# Editing a nanobody against a DUF2533 domain-containing protein

The target was a DUF2533 domain-containing protein from Bacillaceae.

Target sequence: MSNVHEAISQHSKKQHNHIQSFLRLEAKRESFIEEAIQLCVNSLPFDVDKINQVTKQMNHLATEGIVPTRKLVTTDMVLEFVKRKYHK

Starting nanobody, numbered sequentially rather than by an antibody scheme: QWQLVESGGGLVQAGGSLRLSCTASGFTFGVYAGGWYRQTAGNEREWVAFININGKPSYADSVKGRFTISRDNAKNTVYLQMNSLKPEDTAVYYCAALVVVGDDGFEIFGMYWGQGTPVTVSS

All structures and binding outcomes here were computed, and none was measured in an experiment.

## 1. p.Ile108Arg + p.Phe109Tyr

Predicted binding after p.Ile108Arg + p.Phe109Tyr stayed about level with the start, which remained the working design. In the binder's CDR3 loop, Ile108 had rested against target Glu30, while Phe109 had touched target Phe22, Pro68 and Arg70 and made a backbone hydrogen bond to Glu26. Tyrosine's ring may have preserved that packing, but the mutant could not be placed reliably.

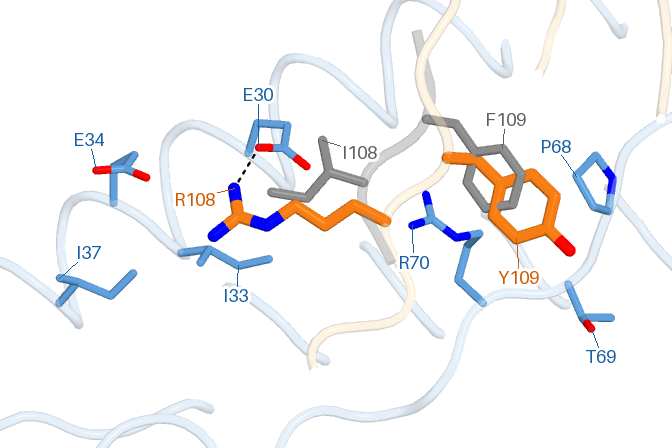
The p.Ile108Arg + p.Phe109Tyr edits, with old side chains gray, new ones orange, and target residues including Glu30, Pro68 and Arg70 blue. The close-ups each come from a single predicted structure, whose polar contacts are dashed; only those that persist from model to model count as bonds in the text.

## 2. p.Asp103Ser + p.Phe106Gln

Following p.Asp103Ser + p.Phe106Gln, the target was predicted to be bound worse than by the working design. Binder Asp103 had only grazed target Phe81, whereas Phe106 had sat among target Ile33, Val73, Met77, Val78 and Phe81. A polar amide probably suited this hydrophobic patch poorly, although the new contacts were uncertain and either edit could have contributed.

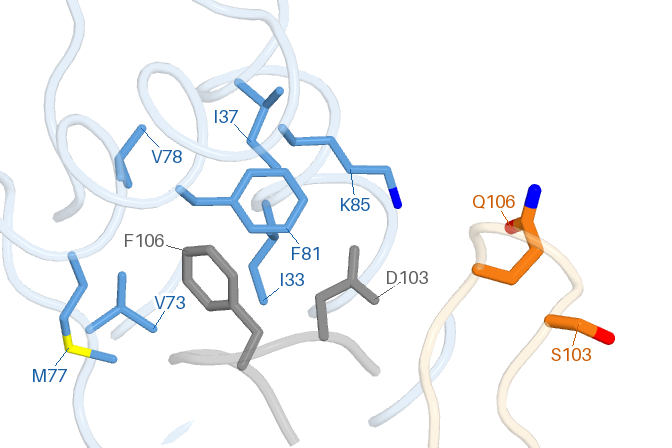
The p.Asp103Ser + p.Phe106Gln mutant laid onto the earlier pose, with target Ile33, Met77 and Phe81.

## 3. p.Phe106Gln

Here p.Phe106Gln alone lowered predicted binding, so the serine was not needed for a loss. No dependable pose emerged, but the likely cost was removing a large nonpolar ring from the target's hydrophobic patch.

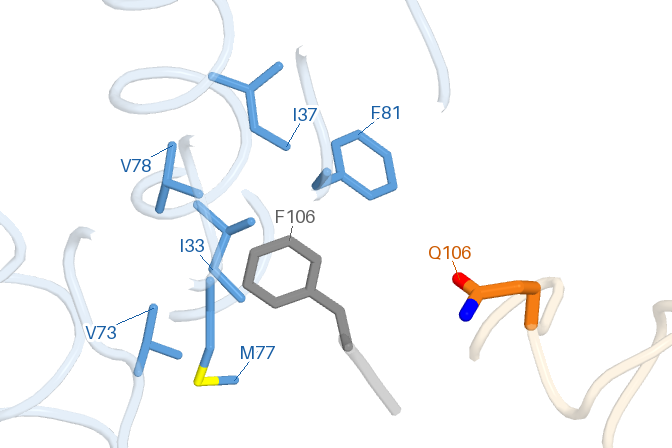
The p.Phe106Gln mutant laid onto the earlier pose, with target Ile33, Val73 and Phe81.

## 4. p.Tyr32Phe + p.Glu107Gln

Relative to the working design, p.Tyr32Phe + p.Glu107Gln left the modelled association about the same and was not kept. Tyr32 in CDR1 had leaned on target Pro68, and binder Glu107 had made a backbone hydrogen bond to target Arg70. The new geometry was unresolved, but the result suggested that neither the hydroxyl nor the negative charge was essential.

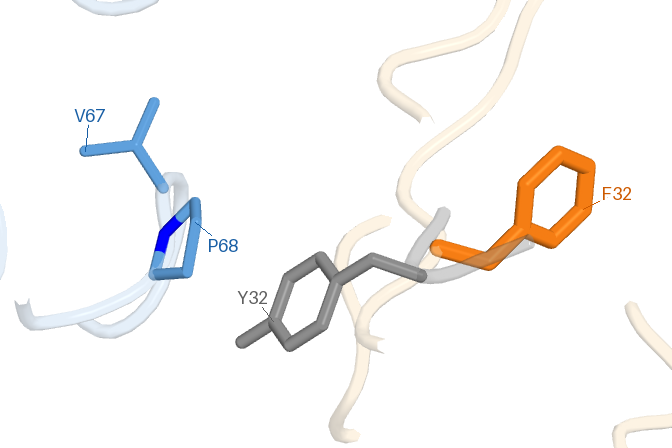
The p.Tyr32Phe edit with target Val67 and Pro68.

## 5. p.Tyr32Asp + p.Ile108Val

Carrying p.Tyr32Asp + p.Ile108Val, the binder was expected to bind worse than the working design. Aspartate removed the ring that had covered target Pro68, and valine shortened the side chain beside target Glu30. Aromatic rings stack well on proline, so losing one was a plausible cause, but the edits were not separated and the pose was uncertain.

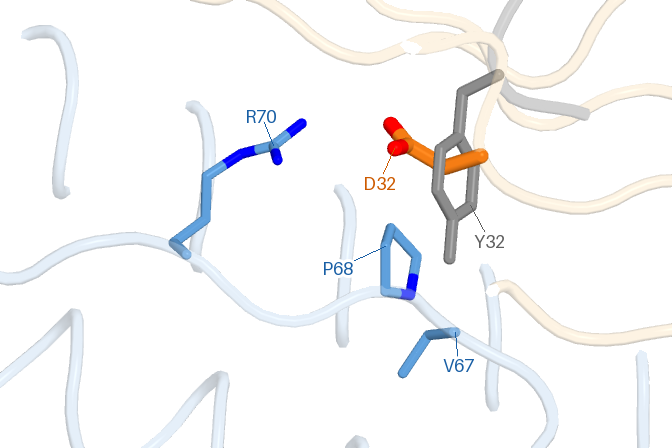
The p.Tyr32Asp edit with target Val67, Pro68 and Arg70.

## 6. p.Met111Ala

In the presence of p.Met111Ala, computed binding appeared diminished. Met111 in CDR3 had lain against Leu23 on a target helix. Alanine was probably too short to maintain this nonpolar contact, though no reliable structure confirmed it.

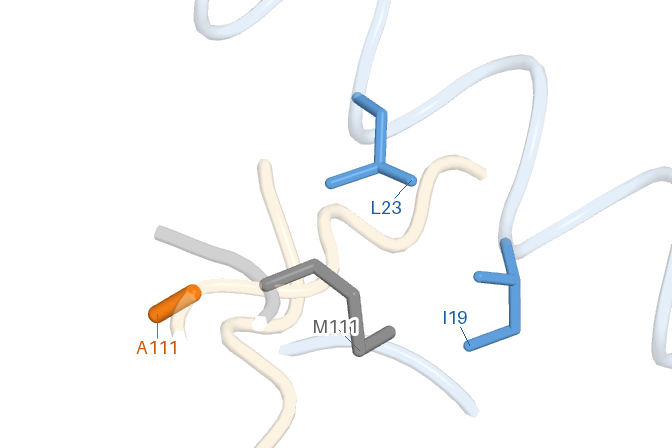
The p.Met111Ala mutant laid onto the earlier pose, with target Ile19 and Leu23.

## 7. p.Phe106Asn

Per the model, binding after p.Phe106Asn fell below that of the working design. Asparagine's position was uncertain, but like glutamine it is polar, and it offered even less surface to cover target Ile33, Met77 and their neighbours.

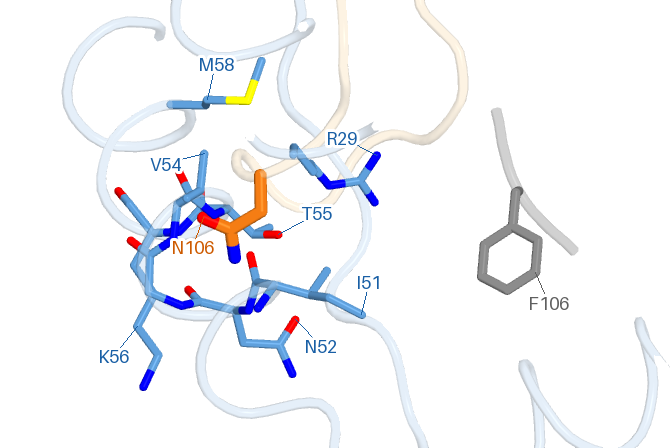
The p.Phe106Asn mutant laid onto the earlier pose, with target Arg29, Ile51, Thr55 and Met58.

## 8. p.Phe106Asn + p.Phe109Tyr

Following p.Phe106Asn + p.Phe109Tyr, the target was predicted to be bound less well than by the working design, still the starting sequence. The new contacts could not be established. Adding a hydroxyl to the ring beside target Phe22 and Pro68 evidently did not compensate for losing binder Phe106.

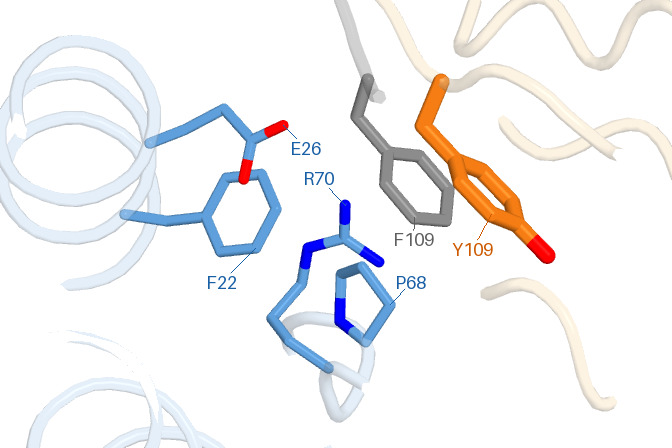
The p.Phe109Tyr edit laid onto the earlier pose, with target Phe22, Glu26, Pro68 and Arg70.

## 9. p.Ser58Glu

Here p.Ser58Glu raised predicted binding, and the mutant became the working design. Ser58 in CDR2 had touched target Gln15, whereas glutamate reached Ile66 in a target loop. Elsewhere, binder Leu98 gained contact with target Pro68, and framework Trp47 lost contact with target Lys13. Glu58 formed no salt bridge, so its length may have mattered more than its charge.

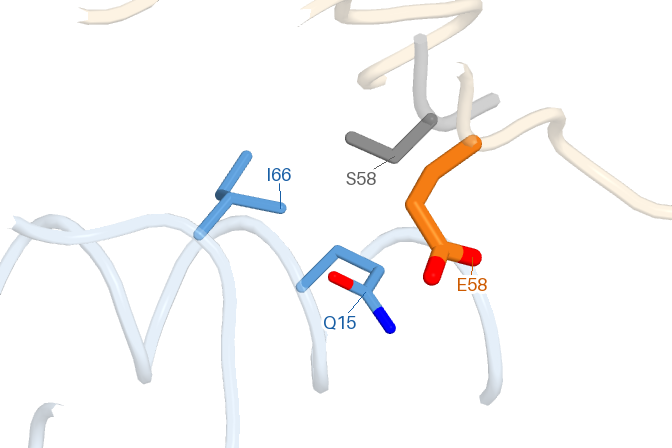
The p.Ser58Glu edit with target Gln15 and Ile66.

## 10. p.Glu107Asn + p.Ile108Val

Relative to the new working design, p.Glu107Asn + p.Ile108Val weakened the modelled association. Binder Glu107 had by now held target Arg70 through both a backbone hydrogen bond and a salt bridge. Losing that charge or trimming the packing against target Glu30 could have been responsible, and the uncertain pose did not distinguish them.

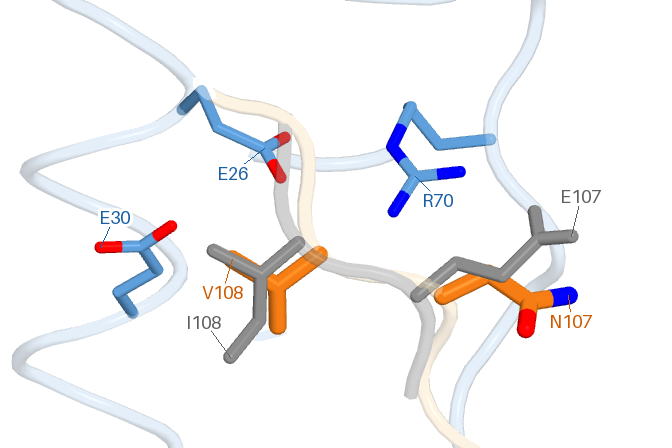
The p.Glu107Asn + p.Ile108Val edits with target Glu26, Glu30 and Arg70.

## 11. p.Gly105Glu

Carrying p.Gly105Glu, the binder was predicted to bind better than the working design and replaced it. Gly105 in CDR3 had scarcely reached target Met77 and Arg84. Glutamate formed a salt bridge with target Arg84, lay against Phe81, hydrogen-bonded to that residue's backbone and made a backbone hydrogen bond to Lys71.

Binder Leu98, Phe106 and Ile108 also gained contacts with target Leu23, Ile37 and Glu26, respectively. Together these apparently outweighed the nearby like charge of target Glu80 and a lost backbone hydrogen bond between binder Asp104 and target Arg84.

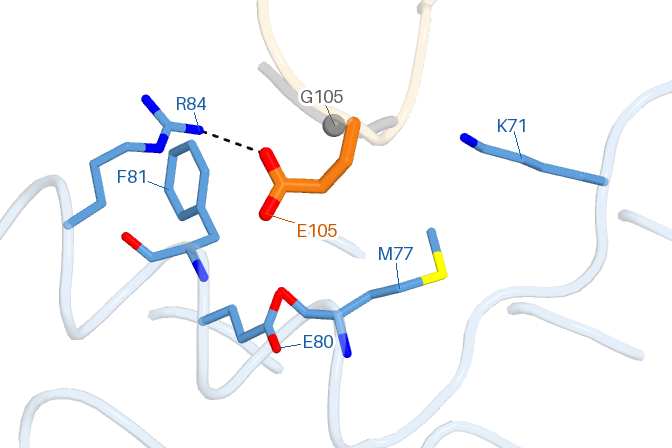
The p.Gly105Glu edit with target Lys71, Glu80, Phe81 and Arg84.

## 12. p.Glu105Ser + p.Phe106Glu

With p.Glu105Ser + p.Phe106Glu, computed binding appeared greatly diminished. Serine could not keep the salt bridge to target Arg84, and glutamate replaced the ring that had occupied the hydrophobic patch. Burying a charge there would be costly, but the mutant had no trustworthy pose and neither edit was tested alone.

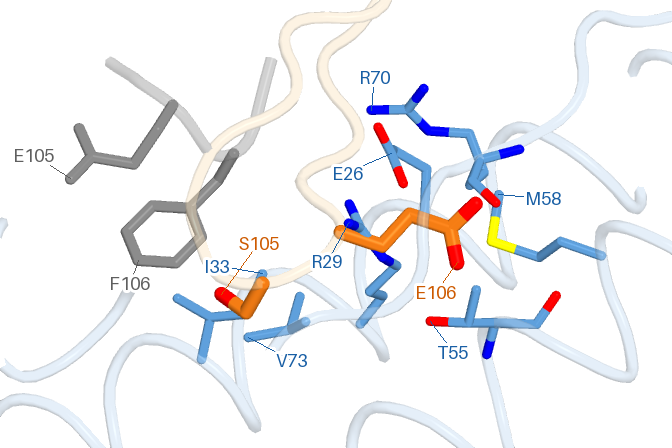
The p.Glu105Ser + p.Phe106Glu mutant laid onto the earlier pose, with target Arg29, Ile33, Arg70 and Val73.

## 13. p.Ala33Leu + p.Gly102Lys

Per the model, binding moved upward after p.Ala33Leu + p.Gly102Lys, and both edits entered the working design. In CDR1, Leu33 settled against target Ile66, which alanine had only brushed. In CDR3, Lys102 formed a salt bridge with target Glu30, where glycine had lacked a steady partner. Either addition could have helped.

Binder Phe50 also reached target Ile66. Binder Asp61 and Leu98 lost contact with target Ser9 and Leu23, respectively, and Glu105 lost its backbone bond to target Lys71.

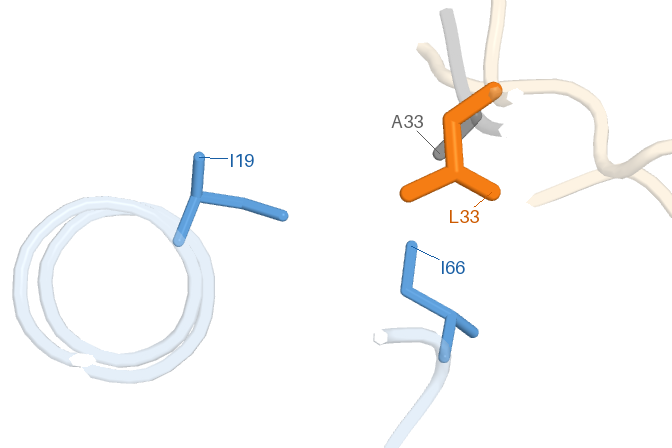
The p.Ala33Leu edit with target Ile19 and Ile66.

## 14. p.Phe109Arg + p.Gly110Met

Following p.Phe109Arg + p.Gly110Met, the target was predicted to be bound far worse than by the working design. Binder Phe109 had nestled among target Phe22, Glu26, Pro68 and Arg70, while Gly110 had skimmed target Leu23. Arginine may have sacrificed ring packing and repelled Arg70, or methionine may have crowded the loop. The structure was too uncertain to tell.

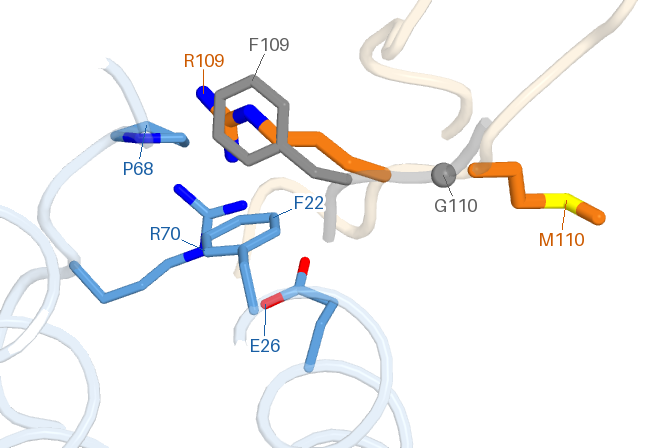
The p.Phe109Arg + p.Gly110Met edits with target Phe22, Glu26, Pro68 and Arg70.

## 15. p.Phe106Met

Here p.Phe106Met sharply lowered predicted binding. Phenylalanine had contacted target Ile33, Ile37, Val73, Met77, Val78 and Phe81, with a backbone hydrogen bond to Arg70. Although methionine could not be placed confidently, the result suggested that being nonpolar was insufficient and that the ring's size and rigid shape mattered.

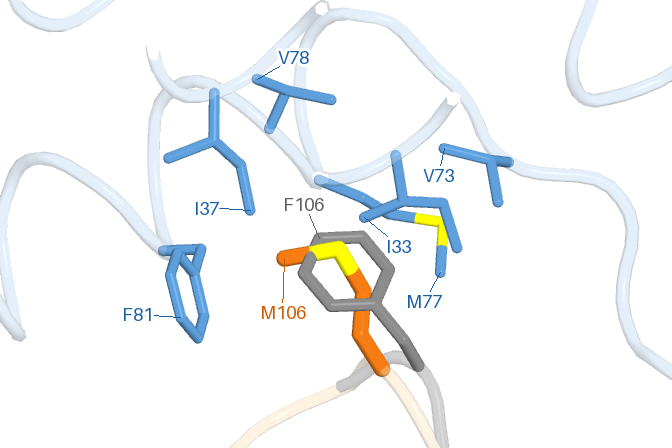
The p.Phe106Met edit with target Ile33, Ile37, Met77 and Phe81.

## 16. p.Pro57Ile + p.Glu105Ile

Relative to the working design, p.Pro57Ile + p.Glu105Ile strengthened the modelled association, and both edits were kept. Binder position 105 exchanged its contacts with target Phe81 and Arg84 for nonpolar packing against Met77, so the salt bridge seemed dispensable. Position 57 in CDR2 had no steady target contact before or after, leaving any contribution unexplained.

Binder Tyr32 and Leu33 additionally reached target Val67 and Ile19, respectively, and binder Asn52 hydrogen-bonded to the backbone of target Ile66. Neither edit could be credited alone.

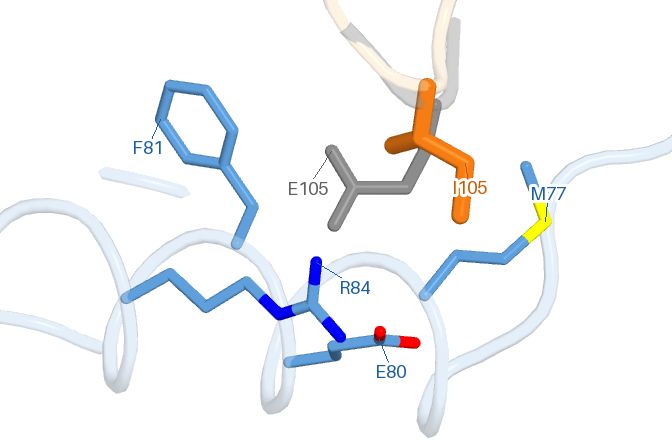
The p.Glu105Ile edit with target Met77, Glu80, Phe81 and Arg84.

## 17. p.Glu58Thr + p.Glu107Leu

Carrying p.Glu58Thr + p.Glu107Leu, the binder was expected to bind far worse than the working design. In that design, binder Glu58 rested against target Gln15, and Glu107 made a backbone hydrogen bond to target Arg70. Threonine may have lacked reach, or leucine may have disturbed CDR3, but without a reliable pose the size of the loss remained unexplained.

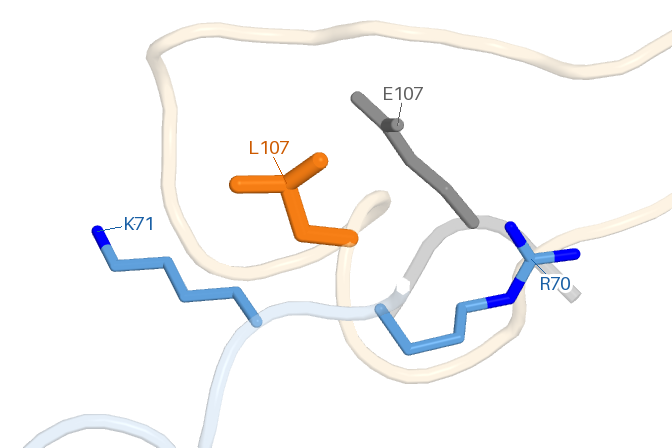
The p.Glu107Leu edit with target Arg70 and Lys71.

## The final design and what the predictions favored

Mutant 16 ranked highest, with a confidently modelled interface and far better predicted binding than the start. It carried p.Ala33Leu + p.Pro57Ile + p.Ser58Glu + p.Gly102Lys + p.Gly105Ile.

Final sequence: QWQLVESGGGLVQAGGSLRLSCTASGFTFGVYLGGWYRQTAGNEREWVAFININGKIEYADSVKGRFTISRDNAKNTVYLQMNSLKPEDTAVYYCAALVVVKDDIFEIFGMYWGQGTPVTVSS

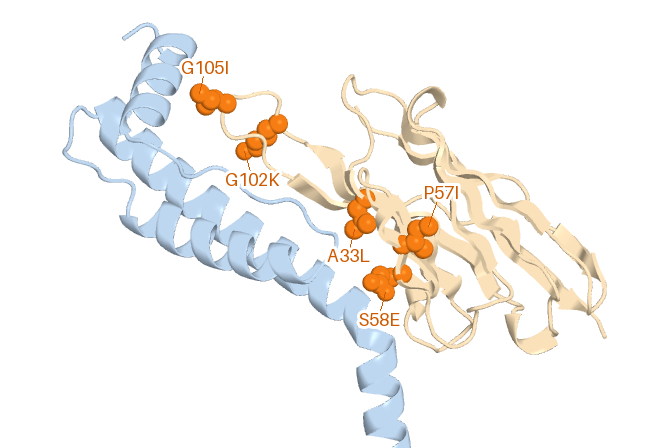
The final complex, with the target pale blue, the binder pale orange and side chains differing from the start as orange spheres.

The predictions favored a CDR3 anchored by Phe106 in the target's hydrophobic patch, an aromatic ring at 109 beside target Phe22 and Pro68, and a long nonpolar side chain at 111 against target Leu23. Binder position 105 did better with glutamate than glycine, and better again with isoleucine when paired with Ile57. Leu33 against target Ile19 and Ile66 was favored together with a positive Lys102 opposite target Glu30. Glutamate was preferred to serine at binder position 58, and a ring at 32 appeared to suit target Pro68.

The predictions argued most clearly against replacing Phe106, even with methionine, and against cutting Met111 back to alanine. Paired edits also counselled caution over a charge at binder position 32 or 109, threonine at 58, asparagine or leucine at 107, valine at 108 and added bulk at 110.